Side-chain changes in a minibinder against phosphoribosyl-AMP cyclohydrolase

The starting design was a helical minibinder of 92 residues, modelled against the enzyme phosphoribosyl-AMP cyclohydrolase.

Starting design: SLSNLSPDELHEAFKGFLAAIVGPKRAKEVYEQLLKMPMVLAAVLVIFVVYLRANGVEVSRKQAEEFVRKKYGEEALAHFRKAYDKVERLNQ

Target: MAFDPATLRYDDRGLIPAIAQDHASGAVLMLAWMNAAAVAATLASGQVTYWSRSRQAFWVKGETSGHRQRLVEMRLDCDRDCLLLLVEQTGPACHTNRQSCFYTALRDGAEAEILAPLA

Predicted complex (target, then binder):
């Protein structure tokens, strides 16, 4: 039975959050947003495509930088209102040149950077 | 029955499909952005064909390709074929 992107539970902006996870290492890389067309495009093309509300545009992850996310598997959560994208990440996922956008930890009442930019 | 849709009829159905998945208020903006990105547009068009078939509309690959070529051109068609092949393999 074919999956219909319209069956996901989008928020009042027509968006669903998508968490990207490196399929090999298990590292959580980033969170971004998709509308239903971006979900459809990602599934059909295998190239992870997000939607930017501020730019009102699709963005194919890594199209400019080359740091692409190839979709290995898309999973939806139990409430159908969040996506997990298992991806093959080429190069750093974060625009700061880090493996993950989650590079700052909140520890002992302070911020601590736990991932350095890649060389 | 539901077969033999012309490229123009498929085009209108596609606009309806976009309105259904992103909402009527956002459909025009999304469509305009798709036109700027042939690879993304083609991927969405493959899902549209799958949607039509799931709703009982018979659309052959040949009909779909003629529609894409006529309305969106050869670049979109090339991307459509590639995405179509990928989606067809996943459904086997």

The binder's Val30, Gln33, Leu34, Met37 and Val40 gathered around target Phe58. Its third helix laid Ala43, Val44 and Ile47 along an alanine-rich target helix, while Arg26, on its second helix, reached a target loop. All structures and outcomes described here were computed rather than measured. Each variant was made from, and compared with, the best design so far, called the template.

1. E29G/L34F changed two helix 2 residues: Glu29, which lay against target Gln56, and Leu34, which touched target Phe58. The variant was predicted to bind less tightly than the template. No reliable pose emerged. Glycine may have loosened the helix, or phenylalanine may have crowded the interface.

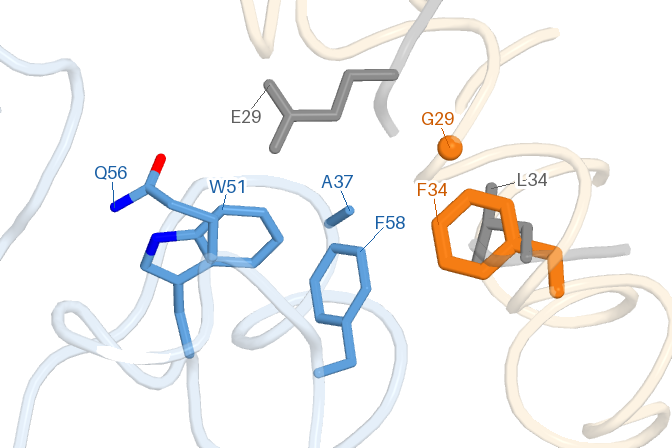
E29G/L34F near target Gln56 and Phe58, with old side chains gray, new ones orange and target residues blue. The close-ups each come from a single predicted structure, whose polar contacts are dashed; the description keeps to bonds found in a majority of the models.

2. M39F/A43V enlarged two helix 3 residues, Met39 beside target Val60 and Ala43 against target Ala41. Following these mutations, the modelled complex showed impaired binding. The binder's placement was uncertain, though a rigid ring or a branched side chain could plausibly have held the surfaces apart.

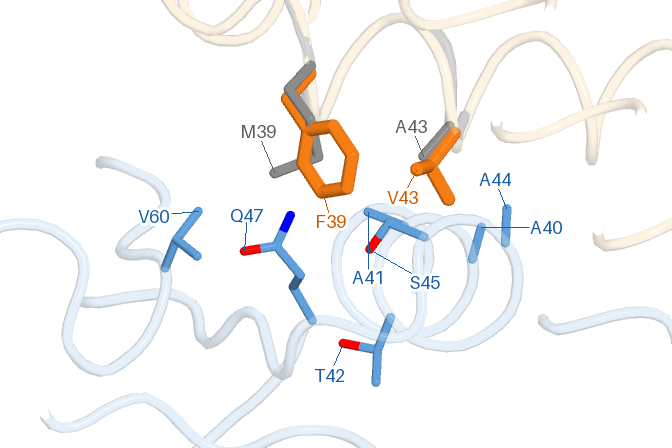
M39F/A43V laid onto the template's pose, near target Ala41 and Val60.

3. L34P/V44R replaced Leu34, a neighbor of target Phe58, and Val44, which rested on target Ala37 and Ala41. The predicted binding outlook was negative. No dependable contacts could be read, but both mutations were suspect, since proline disrupts helices and arginine brings bulk and charge to a nonpolar patch.

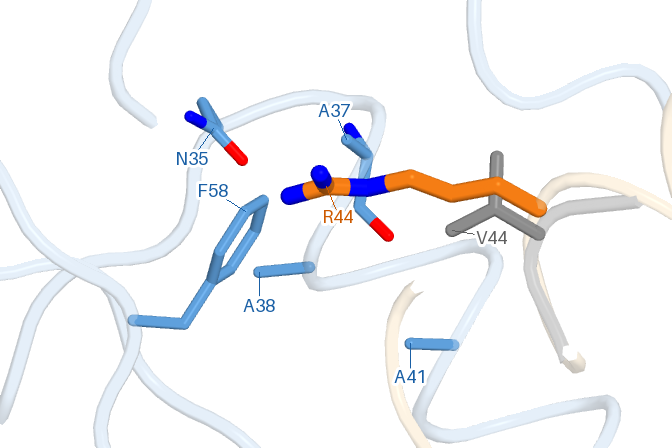
V44R laid onto the template's pose, near target Ala37 and Ala41.

4. R26L/E29L put leucines in place of Arg26, which hydrogen-bonded to the backbone of target Asp12 and Arg13, and Glu29, beside target Gln56. This variant was expected to bind more weakly. Its pose was unresolved, but leucine's side chain cannot form those hydrogen bonds, which suggested one cause.

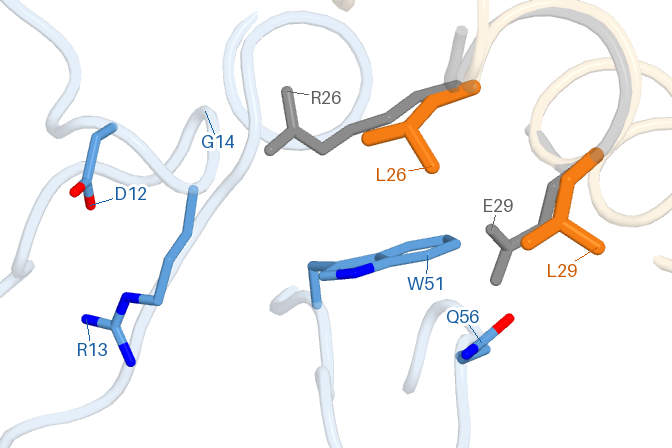
R26L/E29L laid onto the template's pose, near target Asp12, Arg13 and Gln56.

5. L34W changed only Leu34, at target Phe58. After this mutation, computed binding declined, and the binder could not be placed with confidence. Together with variant 1, this suggested that the position had little room for an aromatic ring.

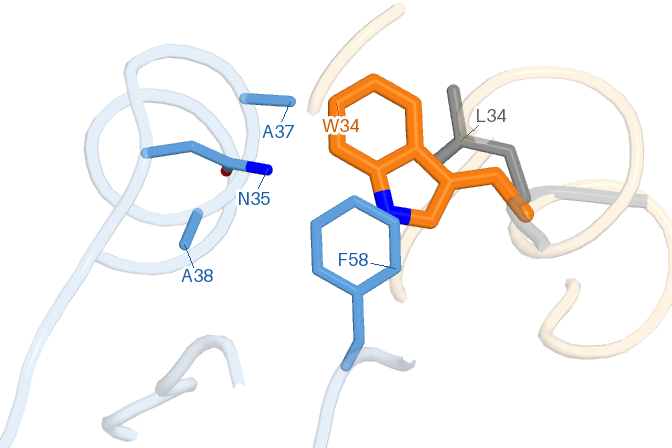
L34W laid onto the template's pose, near target Ala37 and Phe58.

6. A20R lengthened Ala20, a helix 1 residue with no consistent target contact. The predicted outlook was strongly positive, and the variant became the template. Arg20 formed a salt bridge with target Asp4, while binder Glu29 eased away from target Gln56. The gain probably came from reaching a charge that alanine could not engage.

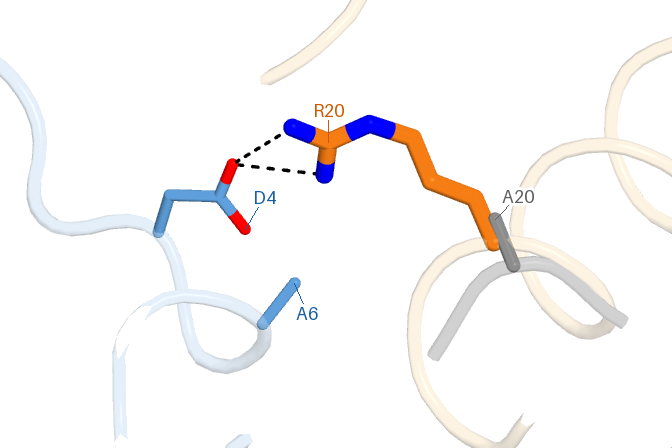
A20R with target Asp4 and Ala6.

7. F17Y/E29L altered Phe17, which had no steady partner on the target, and Glu29, now only grazing target Trp51 and Gln56. The variant was predicted to bind more tightly, and both mutations were carried forward. Leu29 settled against target Trp51, while Tyr17 brushed target Pro5. Nonpolar packing on the indole ring was a plausible benefit, although neither mutation was tested alone.

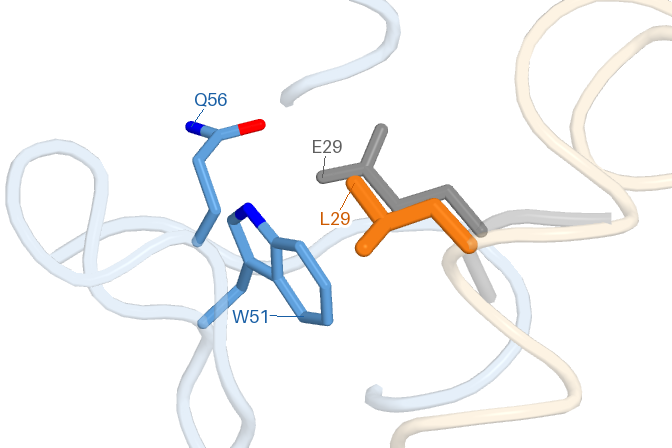
E29L with target Trp51 and Gln56.

8. R26M/L29K exchanged Arg26, bonded to the target loop, and Leu29, on target Trp51. With these mutations, the modelled complex showed weaker binding. Lys29 lay against target Trp51 and Gln56, whereas Met26 left the loop and only skimmed that same pair. The lost hydrogen bonds offered a likely explanation.

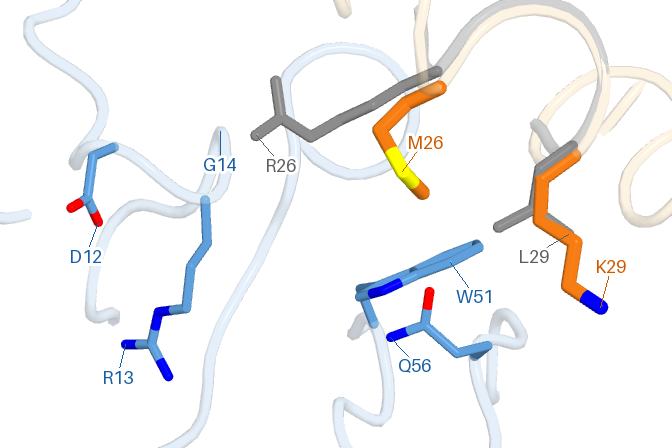
R26M/L29K with target Asp12, Arg13, Trp51 and Gln56.

9. R26M alone replaced the arginine that held the backbone of target Asp12 and Arg13. The computed binding outlook was unfavorable. Met26 again made only glancing contacts, though binder Ile21 gained one with target Ala37. Replacing the arginine was thus enough to do harm, probably because methionine's side chain cannot donate hydrogen bonds.

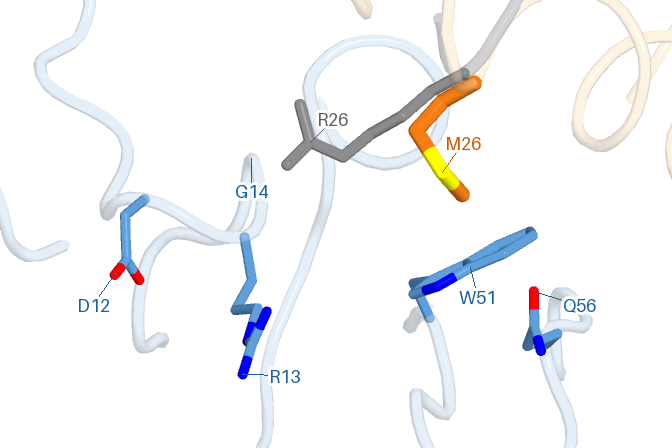
R26M with target Asp12, Arg13, Trp51 and Gln56.

10. I21L/R26L changed Ile21, which touched target Ala36, and Arg26 at the target loop. The variant was expected to bind far less tightly, and it yielded no trustworthy pose. Losing the arginine's hydrogen bonds probably contributed, while the effect of reshaping position 21 could not be separated out.

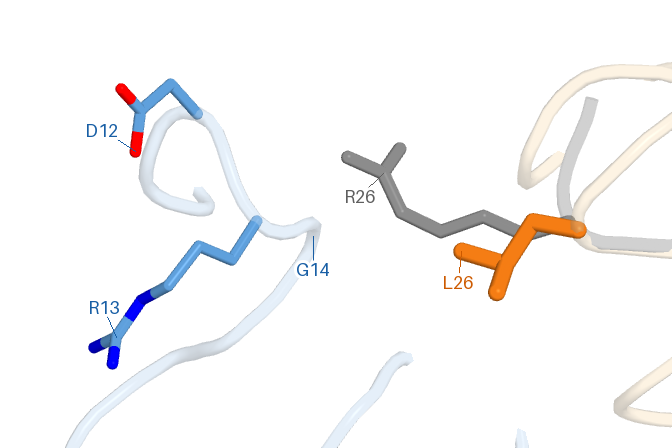
R26L laid onto the template's pose, near target Asp12, Arg13 and Gly14.

11. Q33M/M39L replaced Gln33, which spanned target Trp51, Ala57 and Phe58, and Met39, which met target Gln47 and Val60. Following these mutations, predicted binding fell sharply. Without a reliable pose, contacts could not explain the loss or assign it to either mutation.

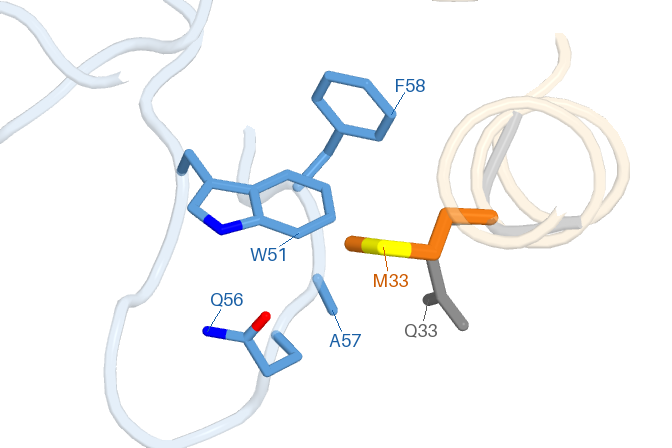
Q33M laid onto the template's pose, near target Trp51, Ala57 and Phe58.

12. K28E reversed the charge of Lys28, a helix 2 residue without lasting target contact. The predicted outlook was neutral, and the template was kept. Glu28 likewise found no partner, which probably explained why the charge mattered so little.

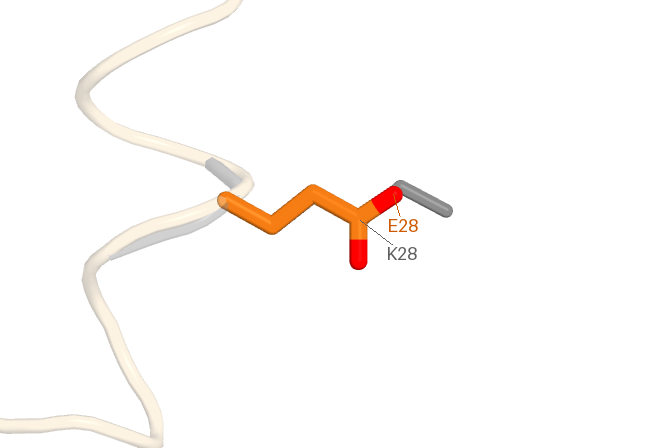
K28E, with no target residue close enough to be drawn.

13. I21Y introduced an aromatic ring where Ile21 met target Ala36. The variant was predicted to bind much more weakly. Tyr21 touched target Pro5 and Ala6 as well as Ala36, so the contacts alone did not explain the result. The larger ring may have fitted poorly despite its wider reach.

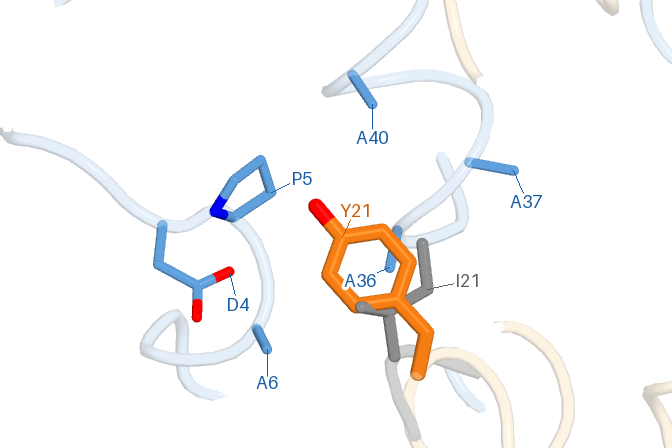
I21Y with target Pro5, Ala6 and Ala36.

14. Y17L/V44F altered Tyr17, in light contact with target Pro5, and Val44, on target Ala37 and Ala41. After these changes, modelled binding was severely impaired, and the binder's position was uncertain. Phenylalanine may have been too bulky against the target helix, like arginine in variant 3, but neither was tested alone.

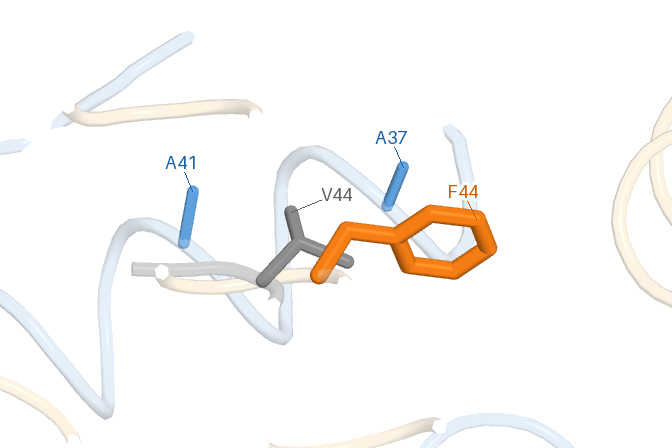
V44F with target Ala37 and Ala41.

15. A54K/K86R changed Ala54, which had no regular target contact, and Lys86, which lay on target Ser45 and Gly46 from helix 5. The computed outlook was positive, and the variant became the template. Arg86 kept the same partners, and Lys54 just reached target Ala2. These small differences did not clearly explain the gain or show which mutation supplied it.

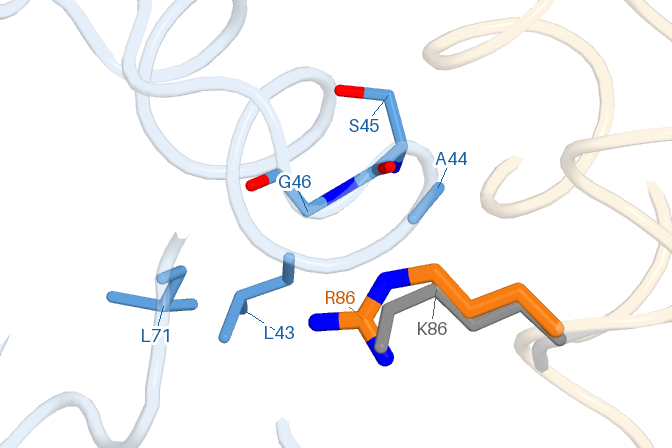
K86R with target Ser45 and Gly46.

16. I47A shortened Ile47, which covered target Ala40 and Ala44. The variant was expected to bind about as well as the template, which was retained. Ala47 only grazed target Ala40. Binder Val46 gained contact with target Ala44 as binder Ala83 lost it, and binder Asn91 no longer rested on target Met1. The new packing may have offset the losses.

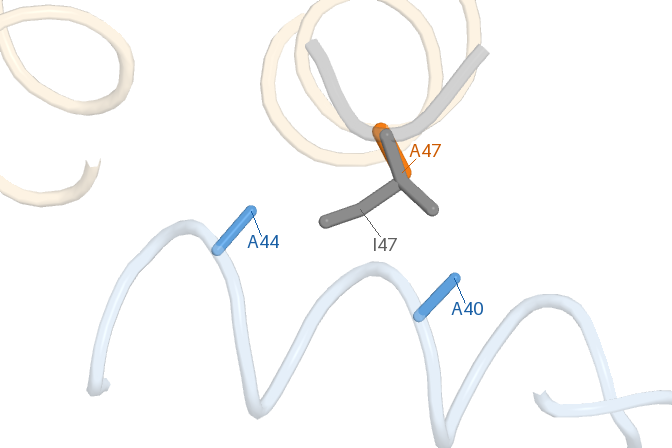
I47A with target Ala40 and Ala44.

The best design was variant 15, which carried F17Y/A20R/E29L/A54K/K86R and was predicted to bind far better than the start, with a confidently modelled interface.

Final design: SLSNLSPDELHEAFKGYLARIVGPKRAKLVYEQLLKMPMVLAAVLVIFVVYLRKNGVEVSRKQAEEFVRKKYGEEALAHFRKAYDRVERLNQ

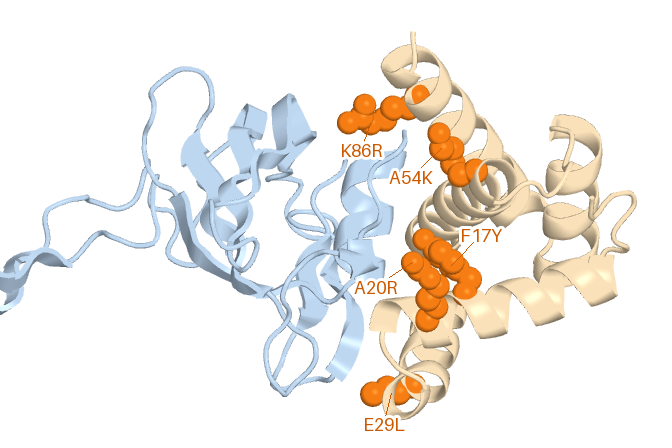
The final complex, with the target pale blue, the binder pale orange and side chains that differ from the start as orange spheres.

Overall, the predictions favored a closely fitted, mostly nonpolar interface supported by two binder arginines: Arg20 pairing with target Asp4, and Arg26 bonding to the backbone of target Asp12 and Arg13. Single mutations backed both. Around target Phe58, the best binder kept aliphatic side chains at 30, 34 and 40, along with Gln33 and Met37, and its Met39 covered target Val60. Against the target's alanine-rich helix it used the compact Ile21, Ala43 and Val44. Binder Leu29, on target Trp51, and Arg86, on target Ser45 and Gly46, were each favored as part of a pair, with Tyr17 and Lys54 respectively.

The predictions tolerated charge reversal at binder position 28 and alanine at 47. They argued against replacing Arg26 or putting large aromatic rings at 21 or 34. Less directly, through paired mutations, they also disfavored added bulk at 43 or 44, changing Gln33 and Met39 together, and glycine or proline in helix 2.